# An antibody Fv against an AsnC/Lrp ligand binding domain

The surface under review lay on an AsnC/Lrp transcription regulator ligand binding domain-containing protein from Nitrososphaerota. The starting Fv covered parts of two helices, rich in charged residues, and the loops and strands beside them.

Target sequence: MEKSSVTYAPPEAAFIMINCEMGYELSVEEELRNITGITEIERTIGNYDIVAKVEVQSVKTLRDIITFKIRRIKEVRSTTTLMCIDSTLPMIAQ

Starting Fv: VH: EVQLVESGGGLVKPGGSLKLSCAASGFTFSSYAMSWVRQTPEKRLELVAHILRSSGKAYYPDTVKGRFTISRDNAKNTLYLQMSSLKSEDTAMYYCTRVLRNNRALAYWGQGTTLTVSS VL: DIVMTQSHKFMSTSVGDRVSITCKASQDTTEFAAWYQQRPGQSPKLLIYSSSNRATGVPDRFTGSGSGTDFTFTISSVQAEDLAVYYCQQHYDTPFTFGGGTKLEIK

Structure prediction before any mutation:
């Protein structure tokens, strides 16, 4: 039975921990928001400056976004990828 | 209800200039990237300018780079397109567009305003 | 710039038929392609984004598939109101480019 108004998360998700050149956190955040596939962005305090969530259909797309989009932002100094634990349950959107 | 209303179109001679405006309502304007898309008489679509929500960083195809400038006034909920050195091939319907929340696909389109570049 | 090519400028069909429209990208766009519908006299309307996701309020008969360079848009049971031009667009790299459009004619 199909549920009405169900939105499913894409099957691949990861959190990307990002460190920026000092003073460039806001400009990096804005560049990140122009990359399709990034669904959440938070500025953080601690070992990382920004945490971004990537939600895409495949690991290839995930790697392409990290390599050719995120890491190509001039003021990004480093990225660390934490793959999300896979879930078989659909996420219900109302 | 999201609304995008373009204005400022008209008839201009080659080499001339014109500024388009788009009044936005029904959403938090400063939270979204915006674009101008034109449709030629041959019905081809081209995104001619894209602007990020805060920094004013903008992107243009080579066909208009250096001649068109997109800008926004987030306090006035207004998007602009300044066009200069106009050519006959710039004749088109110009649409104001807004992206989806977390995607660059163009979710909302205005009714359009027409630019005609003719001698 | 990534060129999006729709090889068929026109397609003719009948109410109730299944129809598929194709789009090919000149470079890998991953899953980031969209489909727009433009009915006569109207502005374009987003139907599909990220290859296969329906936008809010879009009927189930409209589906999309593909990744990389080859994308397909399908109407499972064509209705009279589906008379329109359909455009693909990649939204992976700026400038976000459109295909040339495919006009669907209903007999």
């Amino acid at each position: 039975m199909e549920k009405s108004s169900v939105t499913y998360a894409p099957p691949e998700a990861a959190f990307i921990m990002i460190n920026c050149e000092m003073g460039y956190e806001l400009s990096v955040e804005e560049e990140l928001r122009n990359i399709t596939g990034i669904t959440e962005i938070e500025r953080t305090i601690g070992n990382y400056d920004i945490v971004a969530k990537v939600e895409v259909q495949s690991v290839k797309t995930l790697r392409d976004i990290i390599t050719f989009k995120i890491r190509r932002i001039k003021e990004v100094r480093s990225t660390t990828t934490l793959m999300c634990i896979d879930s078989t349950l659909p996420m219900i959107a109302q | 209800e999201v609304q995008l209303v373009e204005s400022g179109g008209g008839l201009v001679k080659p080499g001339g200039s014109l500024k388009l405006s788009c009044a936005a309502s029904g959403f938090t304007f400063s939270s979204y990237a915006m674009s101008w898309v034109r449709q030629t008489p041959e019905k081809r679509l081209e995104l001619v300018a894209h602007i990020l929500r805060s920094s004013g960083k903008a992107y243009y195809p080579d066909t208009v780079k250096g001649r068109f400038t997109i800008s926004r006034d987030n306090a006035k909920n207004t998007l602009y397109l300044q066009m200069s050195s106009l050519k006959s091939e710039d004749t088109a319907m110009y649409y104001c567009t807004r992206v989806l929340r977390n995607n660059r696909a163009l979710a909302y389109w205005g009714q359009g305003t027409t630019l005609t570049v003719s001698s | 710039d990534i060129v999006m090519t729709q090889s068929h400028k026109f397609m003719s069909t009948s109410v109730g038929d299944r129809v598929s429209i194709t789009c090919k990208a000149s470079q890998d766009t991953t899953e980031f392609a969209a489909w727009y519908q433009q009915r006569p006299g109207q502005s374009p309307k987003l139907l599909i984004y990220s290859s296969s996701n329906r936008a809010t309020g879009v009927p189930d008969r409209f589906t999309g598939s593909g990744s990389g360079t080859d994308f397909t848009f399908t109407i499972s049971s064509v209705q009279a109101e589906d008379l329109a031009v359909y455009y693909c667009q990649q939204h992976y790299d700026t400038p976000f480019t459109f295909g040339g459009g495919t006009k669907l004619e209903i007999k």

All structures and outcomes here were computed, and none was confirmed by experiment. Numbering runs sequentially along each chain. Binder residues are labelled heavy or light, and unlabelled residues belong to the target. Each variant was built on and compared with the reference, the best design up to that point.

## 1. Heavy R104Y and light E31Q

Relative to the reference, this variant probably bound far worse. Heavy R104 in CDR-H3 had hydrogen-bonded to the R33 backbone and T36, and light E31 in CDR-L1 to the Q57 backbone and T61. No reliable pose emerged, and either change could have been responsible.

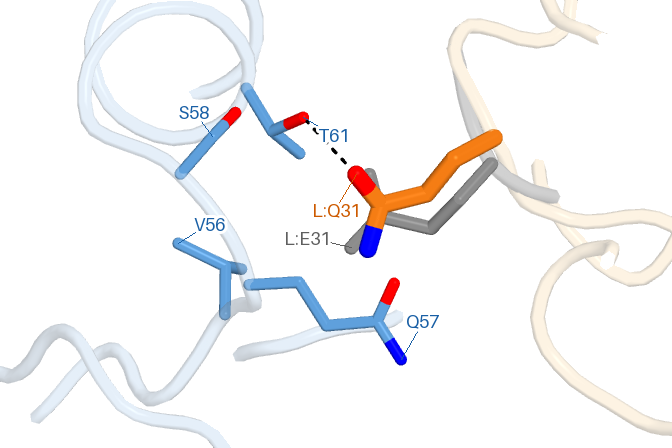
Light E31Q near V56, Q57 and T61, with the old side chain gray, the new one orange and target residues blue. Dashes in these pictures mark polar contacts in a single prediction; only those that persist from model to model count as bonds in the text.

## 2. Heavy L52Y

With heavy L52Y installed, the binder was predicted to be about equivalent. The CDR-H2 leucine had rested against E30 and N34. Tyrosine kept that packing and added hydrogen bonds to E31 and N34, but the extra contacts brought no clear benefit, and the reference stood.

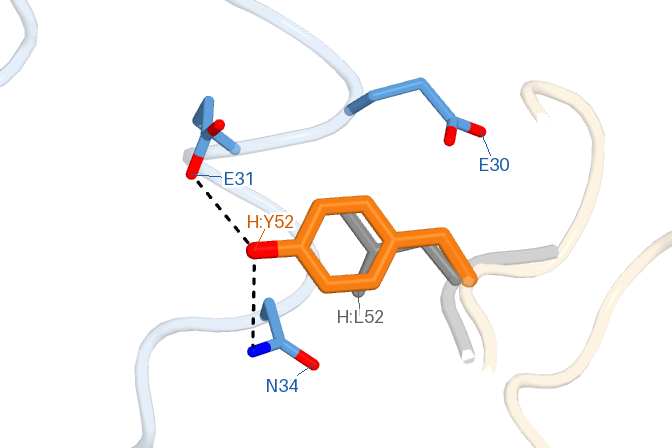
Heavy L52Y beside E30, E31 and N34.

## 3. Heavy L52Y and light Y92W

Together these changes strengthened predicted binding, and both entered the reference. In CDR-L3, light Y92 had contacted K69, whereas tryptophan also spread over D64 and I65 while keeping the backbone hydrogen bond to K69. Since heavy L52Y alone had been neutral, the larger ring's coverage of this helix was the likelier cause.

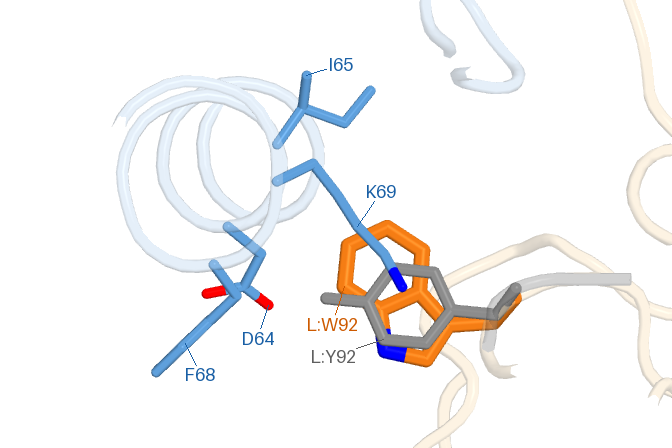
Light Y92W with D64, I65, F68 and K69.

## 4. Heavy K57V and L100V, light F32G and S52K

With these changes, computed affinity fell sharply. Heavy K57 had formed a salt bridge with E31, heavy L100 had touched Q94, and light S52 had hydrogen-bonded to Q57. Glycine also removed the light F32 ring from T36, T61 and I65. The variant had no dependable pose, and the losses could not be separated.

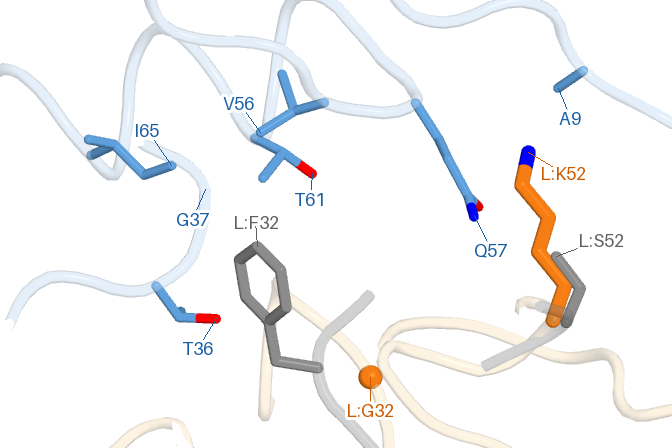
Light F32G and S52K near T36, Q57, T61 and I65, with the variant laid onto the earlier design's pose.

## 5. Heavy R104N

The predicted verdict on heavy R104N was an improved binder, and it became the reference. Arginine had lain against N34 and T36. Asparagine kept the backbone hydrogen bond to T36, added another to that residue and bonded to the N34 backbone. A short amide appeared to suit this polar turn better than a long, charged side chain.

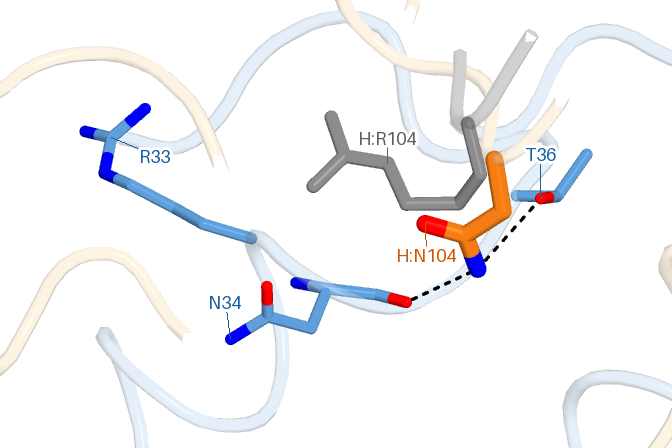
Heavy R104N beside R33, N34 and T36.

## 6. Heavy N103L and N104Y, light E31Y and S52L

This variant probably bound far worse than the reference. Heavy N103 had leaned on T36, while hydrogen bonds had tied heavy N104 to N34 and T36, light E31 to Q57 and T61, and light S52 to Q57. Bulkier, more hydrophobic residues plausibly disrupted this network, though no trustworthy pose was available to show how.

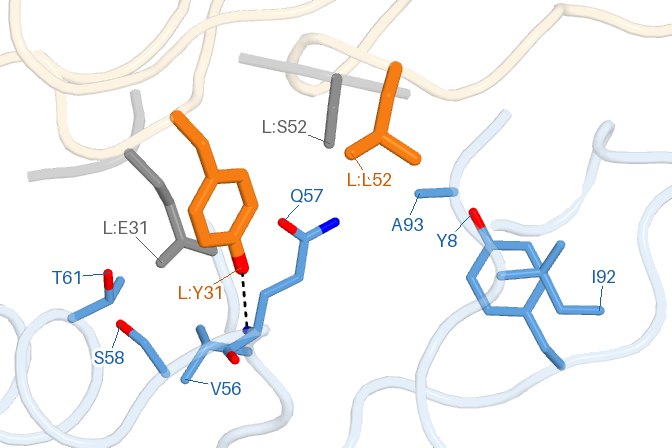
Light E31Y and S52L near V56, Q57, S58 and T61.

## 7. Heavy Y52D, R98D and N103K, light S52T

With these installed, the binder was expected to be inferior. Heavy D52 traded packing on N34 for a negative charge close to E30, a likely source of repulsion. Heavy K103 only grazed T36, and light T52 lost the hydrogen bond to Q57. Heavy position 98 made no stable contact before or after.

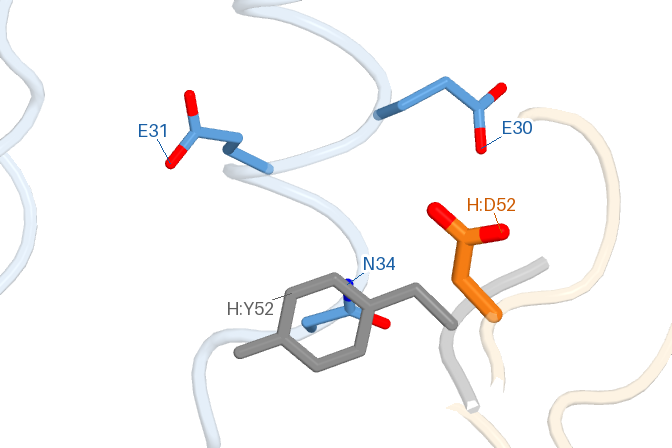
Heavy Y52D beside E30, E31 and N34.

## 8. Heavy R53Y and S54V

The pair weakened predicted binding. Tyrosine removed the like-charge pairing of heavy R53 with R33 and lay against E30, while valine added packing on L26, S27 and E30. These apparent gains did not explain the result, although heavy N102 did lose a backbone hydrogen bond with G37.

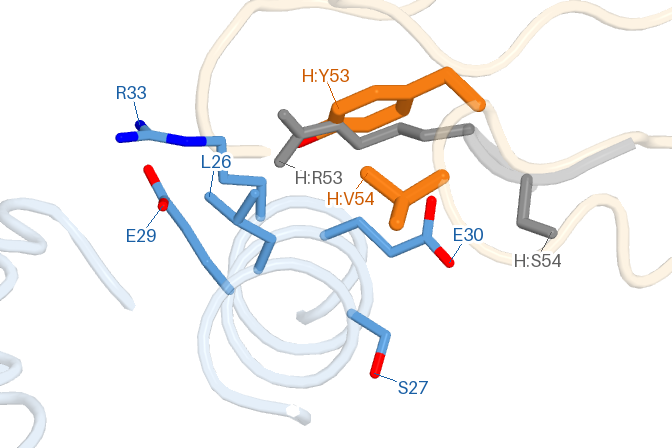
Heavy R53Y and S54V near L26, S27, E30 and R33, with the old binder laid onto the new pose.

## 9. Heavy Y52L and N104L

With these leucines, modelled affinity fell. Heavy L104 rested on N34 but made none of the asparagine's hydrogen bonds to N34 and T36. Heavy L52 sat against E30 and N34. Because leucine and tyrosine had earlier been interchangeable there, suspicion fell mainly on heavy N104L.

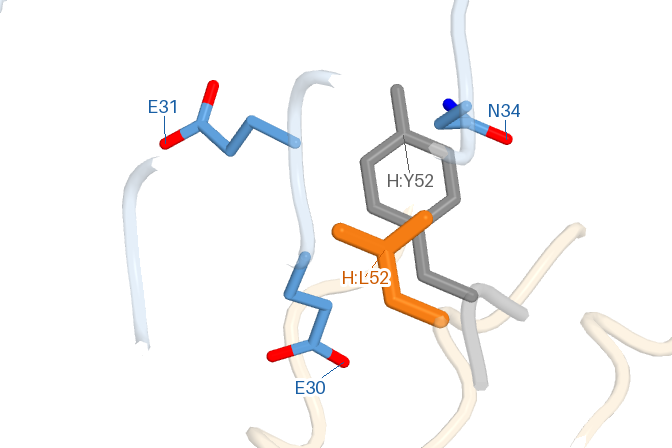
Heavy Y52L with E30, E31 and N34.

## 10. Heavy S55G, light T30N, S52N and D93S

This variant was predicted to be an improved binder, and all its changes were carried forward. Light T30 had only packed against T61 and D64, whereas asparagine, both donor and acceptor, hydrogen-bonded to these and to K60. Light N52 kept the bond to Q57, heavy G55 merely brushed E30, and light S93 gave up a salt bridge with K69. The new hydrogen bonds offered a plausible explanation, but no change was isolated.

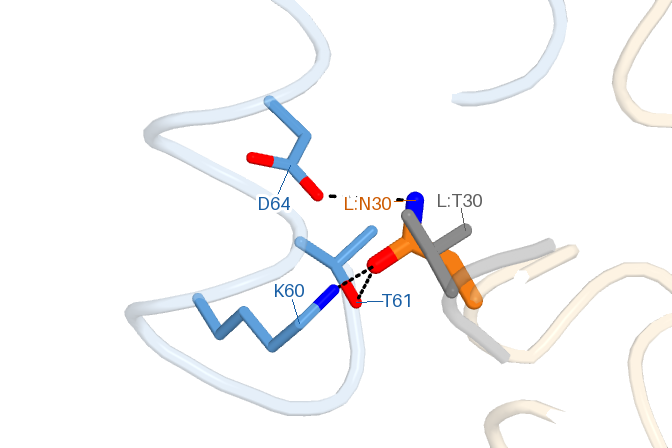
Light T30N with K60, T61 and D64.

## 11. Light N30Q, E31T, F32I and S93K

Against the reference, these changes probably made binding far worse. Light Q30 kept a hydrogen bond only to K60, light T31 lost those to Q57 and T61, and light I32 held T36 but no longer T61 or I65. Light K93, like the serine, scarcely reached K69. CDR-L1 seemed to have lost much of its grip on the helix.

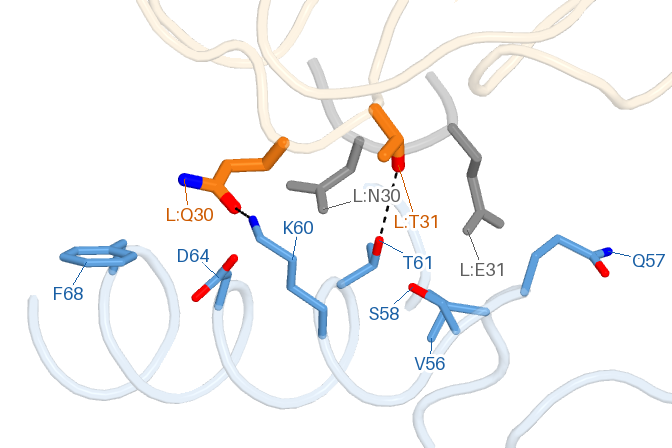
Light N30Q and E31T near Q57, K60, T61 and D64.

## 12. Heavy N102G and light F32H

With this pair installed, the prediction was a much inferior binder. Heavy N102 had hydrogen-bonded to the T39 backbone, and light F32 had lain against T36, T61 and I65. Histidine may have been too polar for that patch, but no credible pose was found and the changes were confounded.

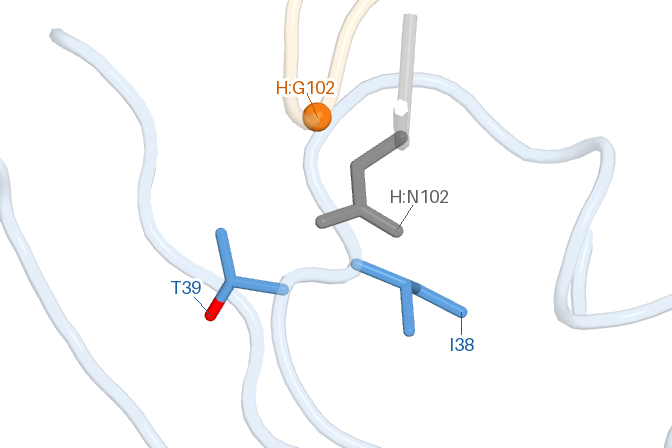
Heavy N102G beside I38 and T39.

## 13. Heavy A33M and N103G

These changes weakened computed binding. In CDR-H1, methionine reached R33 and N34, where alanine had made little contact. However, glycine gave up most of the packing on T36, and neighbouring heavy N104 lost its hydrogen bonds to that residue. The looser hold on T36 probably outweighed the new contact.

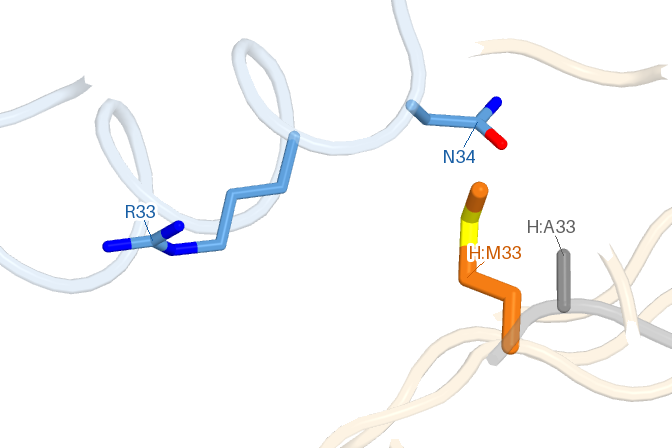
Heavy A33M beside R33 and N34.

## 14. Heavy N102G and N103Y

With these changes, predicted affinity rose, and both joined the reference. Glycine exchanged the asparagine's T39 contacts for a backbone-to-backbone hydrogen bond with G37. Tyrosine extended packing from T36 across G37 and T39 and bonded to the E55 backbone, perhaps using the room that glycine left. Heavy N102G was thus tolerated here, which cast more suspicion on light F32H in variant 12.

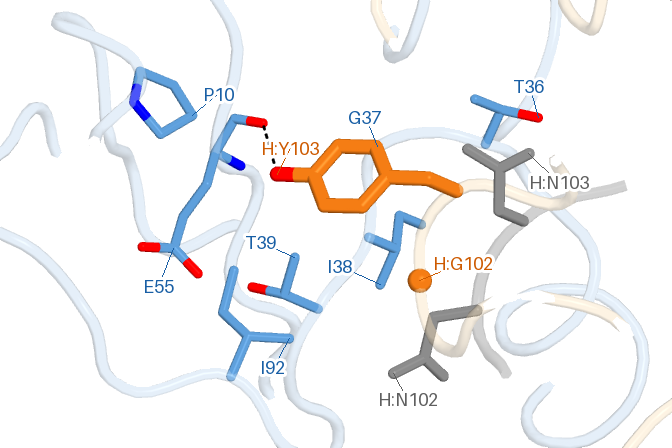
Heavy N102G and N103Y with T36, G37, T39 and E55.

## 15. Heavy S54V and G102T

The computed verdict was an impaired binder. Valine kept the backbone hydrogen bond to E30 but lost the one from serine's hydroxyl. Threonine packed against G37 and T39, while heavy Y103 lost T39 and heavy N104 lost its bond to T36. The branched side chain may have crowded the loop, although either change could have contributed.

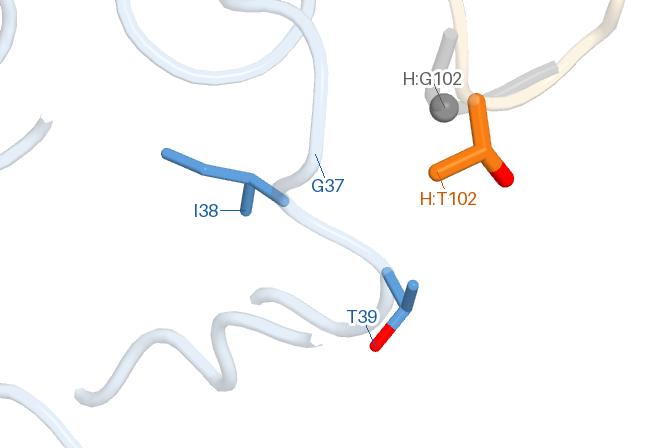
Heavy G102T beside G37, I38 and T39.

## 16. Heavy Y52T and light F96W

This variant probably bound about as well as the reference, which was retained. Threonine replaced the tyrosine's contacts along E30, E31 and N34 with a hydrogen bond to E30. Light F96 had only skimmed T36, whereas tryptophan packed against N34, possibly making up for the lost ring.

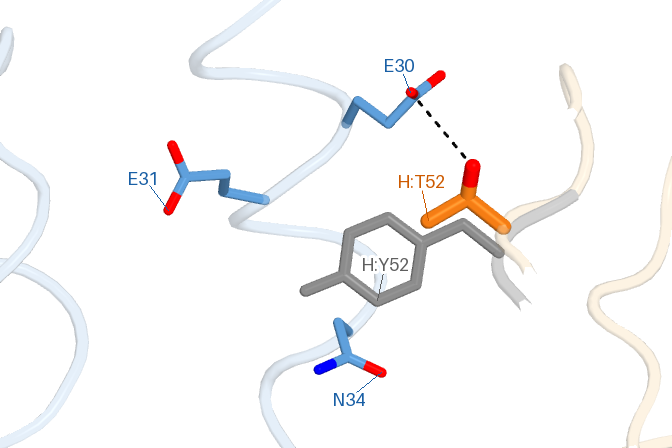
Heavy Y52T with E30, E31 and N34.

## 17. Heavy R53D, G55K and R98Y, light F32S

With these installed, the binder was expected to be far inferior. Heavy R53 had lain against R33, while heavy G55 and R98 had made only glancing contacts. Serine removed the light F32 ring from T36 and T61, a likely cost, but the lack of a convincing pose left the cause open.

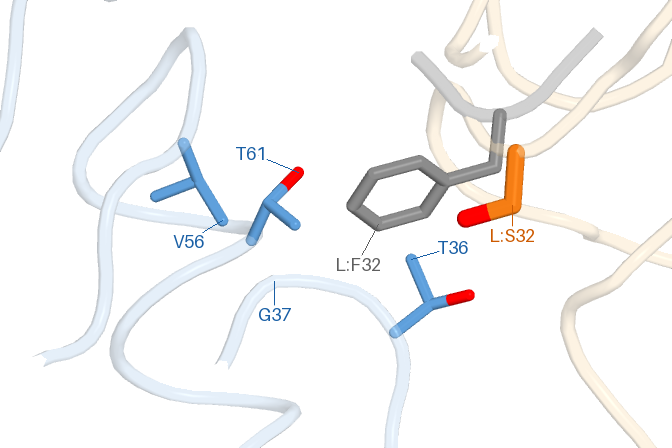
Light F32S near T36, G37, V56 and T61.

## The final design and the target's preferences

Variant 14 was the best design, with a confidently modelled interface and predicted binding far better than at the start. It carried heavy L52Y, S55G, N102G, N103Y and R104N, and light T30N, S52N, Y92W and D93S.

Final Fv: VH: EVQLVESGGGLVKPGGSLKLSCAASGFTFSSYAMSWVRQTPEKRLELVAHIYRSGGKAYYPDTVKGRFTISRDNAKNTLYLQMSSLKSEDTAMYYCTRVLRGYNALAYWGQGTTLTVSS VL: DIVMTQSHKFMSTSVGDRVSITCKASQDTNEFAAWYQQRPGQSPKLLIYSSNNRATGVPDRFTGSGSGTDFTFTISSVQAEDLAVYYCQQHWSTPFTFGGGTKLEIK

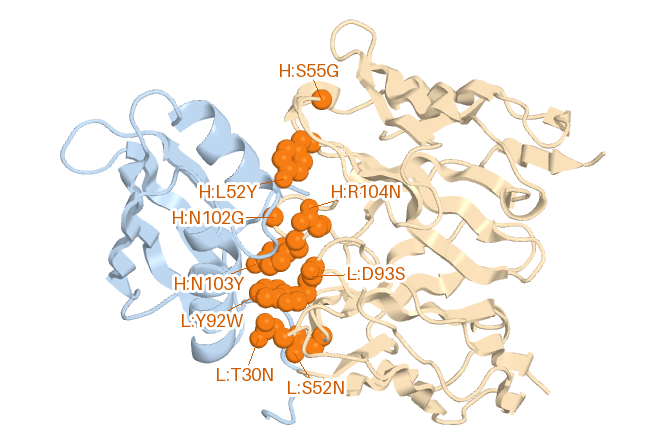
The final complex, with the target pale blue, the binder pale orange and side chains differing from the start as orange spheres.

Along N34 to T39, the predictions favored a short amide at heavy 104, the only gain from a lone change, and glycine with tyrosine at heavy 102 and 103. On the helix from K60 to K69, they favored tryptophan at light 92 for packing and asparagine at light 30 for hydrogen bonds. Light E31 and F32 looked worth preserving: every variant replacing either was predicted to be far worse, although neither was changed alone.

Near E30 and E31, the favored design kept the heavy S54 hydroxyl and the heavy K57 salt bridge, while heavy 52 tolerated several uncharged residues. The predictions argued, always from combined changes, against an acid at heavy 52, valine at heavy 54, leucine or tyrosine at heavy 104, and a small or polar residue at light 32.